A site made of helices and an adjoining loop poses a mixed chemical problem: a binder must cover exposed hydrocarbon while finding partners for the charges and backbone groups among it. Here the target is a bacteriocin immunity protein from Streptococcus, possibly a single domain of it, and the binder is an antibody Fv.

Target sequence: MKYDEKVVDKIINFILNPEITPEERKIFIQYKEVFTQRPDRELQNIMGLAEELRQLAVSNIHIGISLSPEVGKFYKEISTVGEFERNLGRGLISFGIGGS

Starting antibody: VH: EVQLQQSGAELVRPGASVKLSCTTSGFTIRDAGIHWVKQRPEQGLEWIGRLIPRNGETKYDPKFQGKATITVDTSSNTAYLHLSSLTSEDTAVYYCDGQPYYSNGVYWGPGTSVTVSS VL: DIVMTQSPSSLTVTTGEKVTMTCKSSQSLYYSLYEVNALTWYQQKPGQSPKLLIYWASTRASGVPDRFTGSGSGTDFTLSISGVQAEDLAVYYCQNVDLNSLTFGAGTKLELK

Antibody residues are marked HC (heavy chain) or LC (light chain) and numbered sequentially along each chain; unmarked residues belong to the target. All structures, and all verdicts on binding, come from computation rather than measurement. Each variant is made from the parent, the best design at that point.

The first variant changes HC Pro100 to Arg and HC Tyr101 to His in CDR-H3, and LC Leu99 to Pro in CDR-L3. HC Pro100 grazes Asn60, HC Tyr101 lies against Ile63 and Ile65, and LC Leu99 meets Ile61 and Gly64. Relative to the parent, the changes weaken the predicted association. No reliable bound structure emerges, so the loss cannot be traced to any one of them.

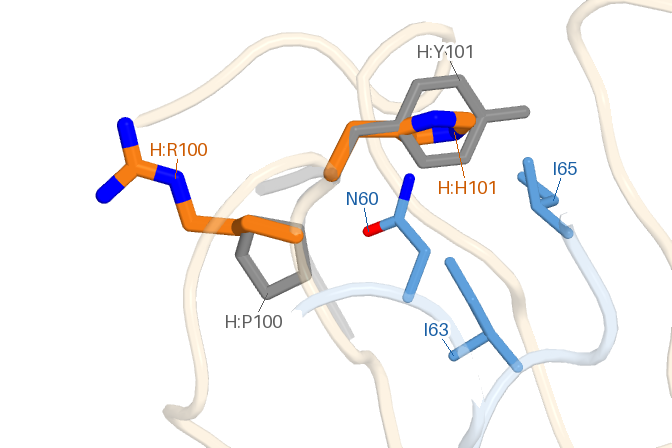
HC Tyr101 to His and HC Pro100 to Arg, laid onto the parent's pose near Asn60, Ile63 and Ile65, with old side chains gray, new ones orange and target residues blue. Throughout, dashed lines are the polar contacts of just the one model drawn; the description keeps to bonds found in a majority of the models.

The next changes are HC Arg54 to Thr, in CDR-H2, and HC Tyr101 to Phe. The arginine forms a salt bridge with Glu23, and the tyrosine covers Ile63 and Ile65. It seems from the model that this variant binds far less strongly than the parent. Its placement is uncertain. Phenylalanine keeps the ring whereas threonine cannot keep the ion pair, making the lost charge the likelier cause.

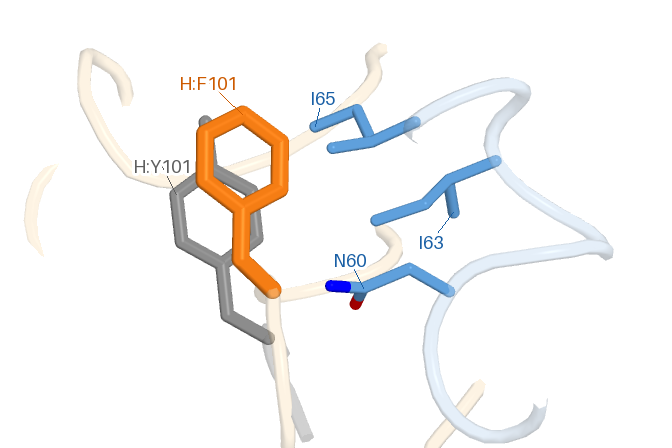
HC Tyr101 to Phe, with the target's Asn60, Ile63 and Ile65.

HC His35 to Tyr, in CDR-H1, comes with HC Tyr102 to His. HC His35 only brushes His62 and Ile63, while HC Tyr102 touches Glu23, Leu56 and Asn60, with a backbone hydrogen bond to the last. Benchmarked against the parent, the variant ranks lower for predicted binding. The model finds no convincing complex; crowding at HC 35 and reduced coverage at HC 102 are both plausible.

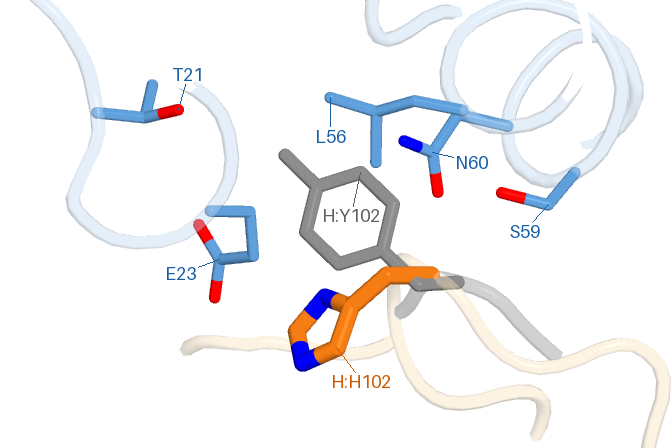
HC Tyr102 to His, with the target's Thr21, Glu23, Leu56, Ser59 and Asn60.

HC Tyr101 to His and LC Leu99 to Pro now return with LC Leu33 to Glu, in CDR-L1. The first two old residues cover the isoleucines around the target loop; LC Leu33 rests on Tyr75 and Lys76, with a backbone hydrogen bond to Tyr75. In computed standing, this variant outperforms the parent and replaces it. HC His101 turns toward Glu23 and hydrogen bonds with Ser59 and Asn60, LC Glu33 pairs with Lys76, and LC Pro99 adds Ile63 to its neighbours. HC His35 also gains a hydrogen bond to His62. The contrast with the first variant suggests that the glutamate helps, that arginine at HC 100 hurts, or both.

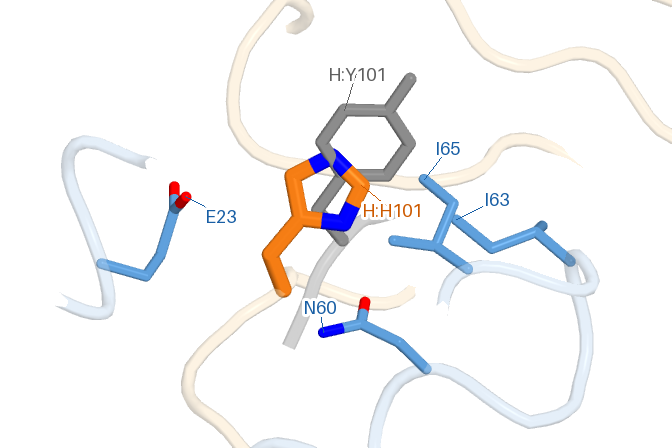
HC Tyr101 to His, with the target's Glu23, Asn60, Ile63 and Ile65.

HC Ile52 to Val removes one carbon from a CDR-H2 side chain touching Ile63 and Ile65. According to the prediction, this makes the antibody better at holding the target, and the variant becomes the parent. Valine keeps only Ile63, and a backbone hydrogen bond to Ser59 passes from HC His101 to HC Tyr102. The contacts offer no clear explanation, though a smaller side chain may let the loops settle more comfortably.

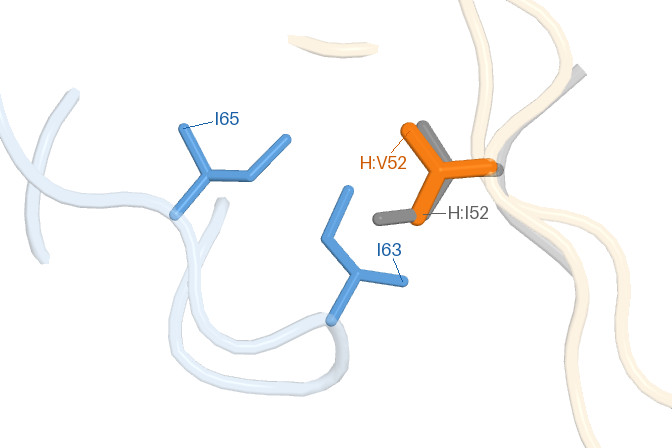
HC Ile52 to Val, with the target's Ile63 and Ile65.

LC Pro99 to Leu restores the original residue where proline nestles against Ile61, Ile63 and Gly64. If this change is applied, binding is expected to fall sharply, and no dependable pose is found. As a lone change, it shows that proline matters in this background, perhaps because its compact ring both fits the target loop and restrains CDR-L3.

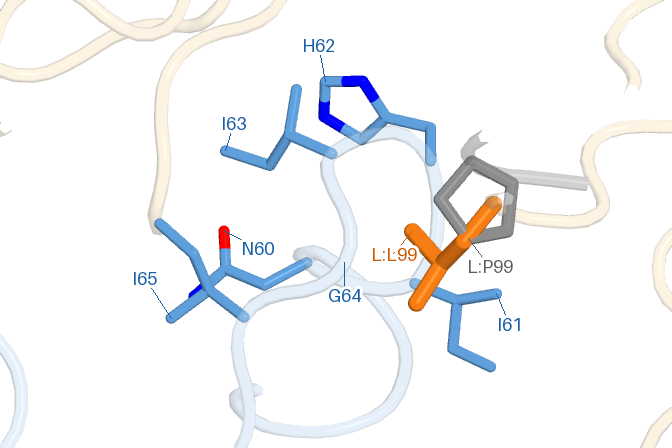
LC Pro99 to Leu, laid onto the parent's pose beside the target's Asn60 through Ile65.

HC Arg50 to Gln alters a CDR-H2 residue that lies along Ile63 and hydrogen bonds to its backbone. Relative to the parent, the change greatly weakens the modelled association. The complex is left poorly defined. Glutamine can also donate hydrogen bonds, but it is shorter and neutral, so arginine's reach or charge probably matters.

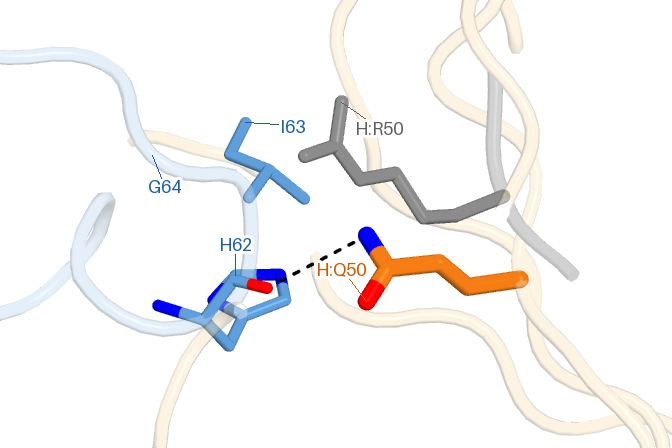
HC Arg50 to Gln, with the target's His62, Ile63 and Gly64.

Another variant combines HC His35 to Tyr, HC Arg50 to Leu and LC Tyr34 to Ile. The histidine bonds to His62 and the arginine to Ile63; LC Tyr34 spreads over the target's Arg54, Ala57, Val58 and Tyr75, with a backbone hydrogen bond to Arg54. The calculation suggests much weaker binding than the parent's, with no trustworthy structure. Losing HC Arg50 might suffice to explain this, so little is learned about the other positions.

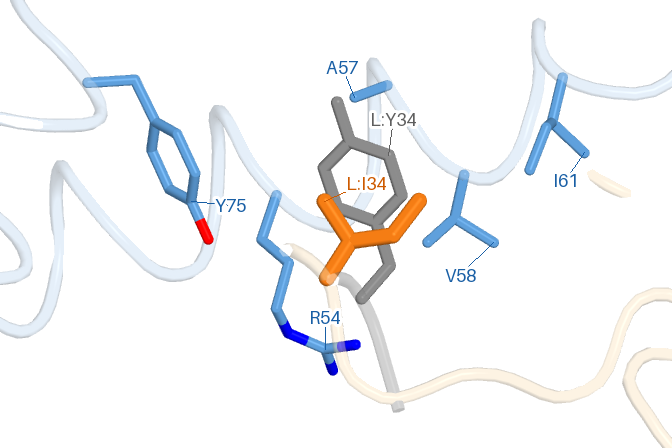
LC Tyr34 to Ile, with the target's Arg54, Ala57, Val58, Ile61 and Tyr75.

HC Gln99 to His is joined by LC Tyr31 to Asp and LC Pro99 to Gly. The glutamine hydrogen bonds to His62, both LC residues contact Ile61, and the proline also reaches Ile63 and Gly64. Set against the parent, the variant ranks far lower in predicted binding. HC His99 preserves the bond to His62, but the new LC residues scarcely reach the target, and HC His35 and HC His101 lose hydrogen bonds. Uncovering the hydrophobic Ile61 is a likely cost.

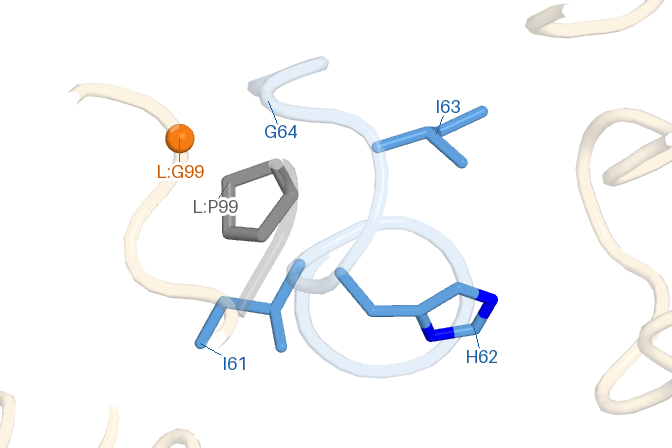
LC Pro99 to Gly, with the target's Ile61, His62, Ile63 and Gly64.

HC Arg30 to Thr, in CDR-H1, and HC Gly105 to Phe, in CDR-H3, replace residues with no persistent target contact. The pair is computed to outperform the parent and is carried forward. Neither new side chain engages the target, yet HC Val52 now reaches Ile65 and HC Gln99 bonds to the backbone of Ser59. The effect is presumably indirect, through loop shape, and cannot be assigned to either change.

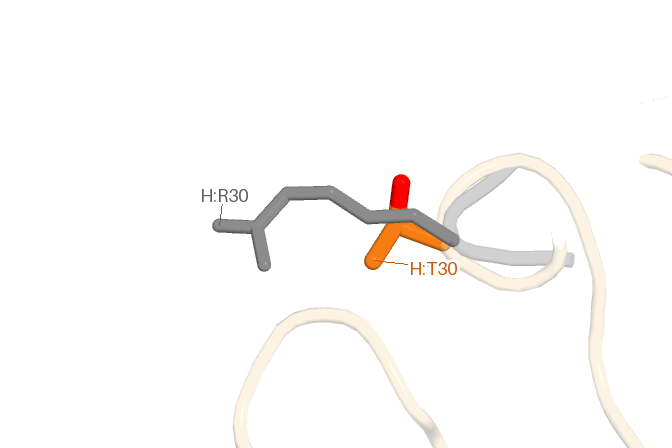
HC Arg30 to Thr, with no target residue near enough to be drawn.

HC Arg50 to Asn comes with HC His101 to Met and HC Ser103 to Asn. The arginine holds Ile63, the histidine touches Glu23 and bonds to Asn60, and the serine skims Ser59. By the prediction, the variant is worse at holding the target. HC Met101 contacts Asn60 and Ile63 and makes backbone hydrogen bonds to Ser59 and Asn60, while HC Asn103 stays peripheral. HC Asn50 loses the bond to Ile63, again suggesting that a short amide cannot replace arginine.

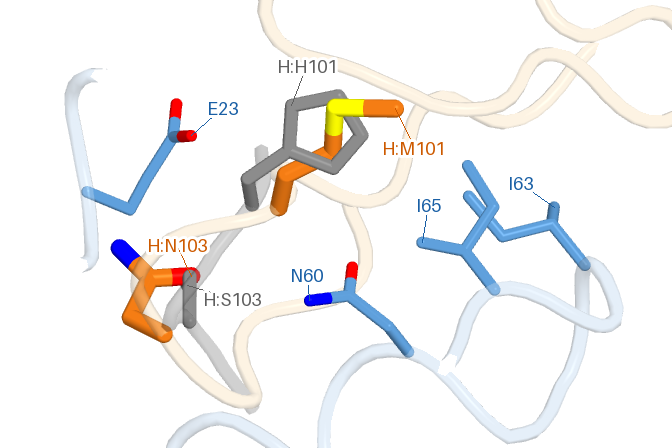
HC His101 to Met and HC Ser103 to Asn, with the target's Glu23, Asn60, Ile63 and Ile65.

The next changes are HC Gly33 to Asp, LC Tyr31 to Thr and LC Pro99 to Tyr. The glycine, in CDR-H1, sits at the fringe of His62 and Ile63, while the tyrosine and proline share Ile61. With these applied, predicted binding drops steeply. The antibody shifts: HC Asp33 and LC Tyr99 meet Ile63, LC Thr31 moves to Ile65, and the hydrogen bonds from HC His35 and HC Arg50 disappear. Added bulk on both sides of Ile63 may force the rearrangement.

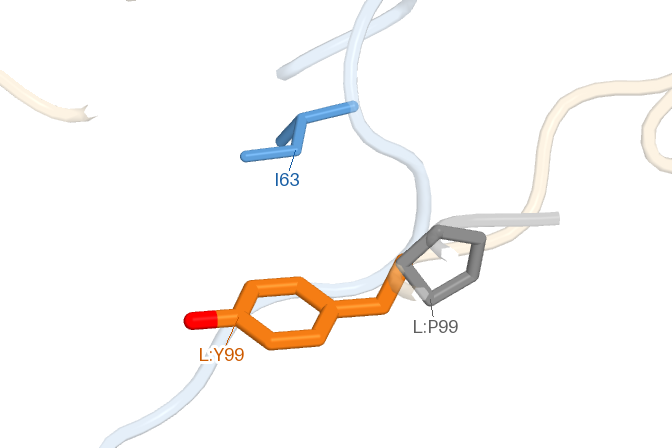
LC Pro99 to Tyr beside the target's Ile63, with the parent laid onto the variant's pose.

HC Arg54 to Pro replaces a residue that leans on Pro22 and pairs with Glu23. Relative to the parent, the computed association is much weaker. Proline makes no lasting contact, and the HC Val52 contact with Ile65 and the HC His101 bond to Asn60 also go. Proline may distort CDR-H2, but the earlier threonine variant likewise points to the missing salt bridge.

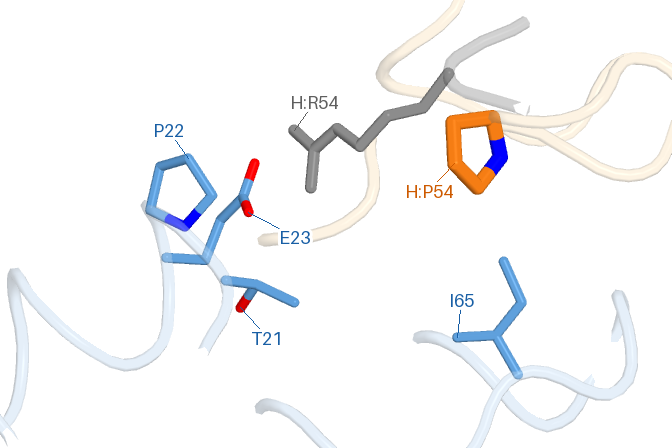
HC Arg54 to Pro, with the target's Thr21, Pro22, Glu23 and Ile65.

HC Gly33 to Tyr puts a ring where glycine only just approaches His62 and Ile63. This variant appears, in the model, to bind far less strongly than the parent. Tyrosine contacts both residues, but HC Val52 loses Ile63 and Ile65. A new HC His101 bond to Glu23 and relief of the like-charge approach between HC Asp31 and Glu23 evidently do not compensate. As the aspartate variant also suggests, the target loop probably needs the room glycine leaves.

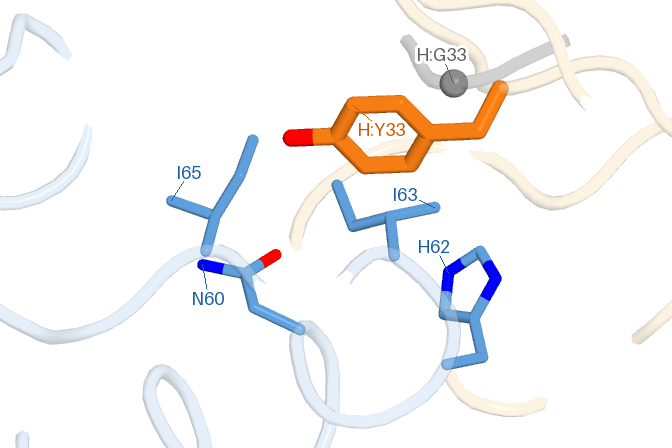
HC Gly33 to Tyr, with the target's Asn60, His62, Ile63 and Ile65.

LC Thr59 to Asn alters a CDR-L2 residue that makes no regular target contact. Benchmarked against the parent, the variant ranks about equally for predicted binding, and the parent is kept. Asparagine also stays clear of the target, as fits a neutral exchange outside the interface.

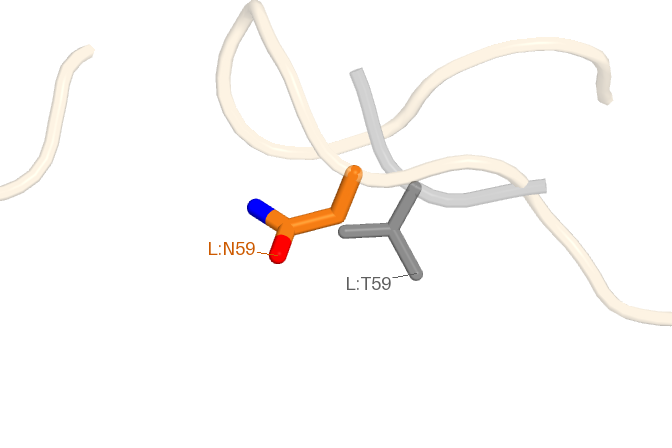
LC Thr59 to Asn, with no target residue within drawing distance.

The best design thus carries HC Arg30 to Thr, HC Ile52 to Val, HC Tyr101 to His, HC Gly105 to Phe, LC Leu33 to Glu and LC Leu99 to Pro. It is predicted to bind far better than the starting antibody, although its modelled interface is only moderately confident.

Final antibody: VH: EVQLQQSGAELVRPGASVKLSCTTSGFTITDAGIHWVKQRPEQGLEWIGRLVPRNGETKYDPKFQGKATITVDTSSNTAYLHLSSLTSEDTAVYYCDGQPHYSNFVYWGPGTSVTVSS VL: DIVMTQSPSSLTVTTGEKVTMTCKSSQSLYYSEYEVNALTWYQQKPGQSPKLLIYWASTRASGVPDRFTGSGSGTDFTLSISGVQAEDLAVYYCQNVDPNSLTFGAGTKLELK

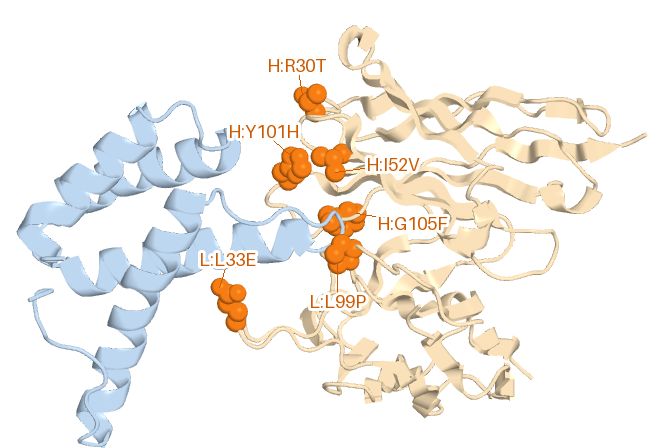
The final complex, with the target pale blue, the antibody pale orange and side chains that differ from the start as orange spheres.

The predictions favor a close, uncrowded fit around the target's Ile61 through Ile65: compact proline at LC 99, valine at HC 52, glycine at HC 33, and arginine at HC 50 to reach the backbone of Ile63. Glu23 calls for a positive partner, supplied by HC Arg54. With less direct evidence, they favor hydrogen-bonding side chains at HC 35 and HC 99 for His62 and at HC 101 for Asn60, and aromatic cover from LC Tyr31 on Ile61, LC Tyr34 and LC Trp56 on Val58, and HC Tyr102 on Ile27 and Leu56. HC Thr30 and HC Phe105 are favored as a pair, while the salt bridge from LC Glu33 to Lys76 comes and goes and is absent from the final model. The changes to avoid are those that remove either interface arginine, replace LC Pro99 or add bulk at HC 33, even when the new side chain makes contacts of its own.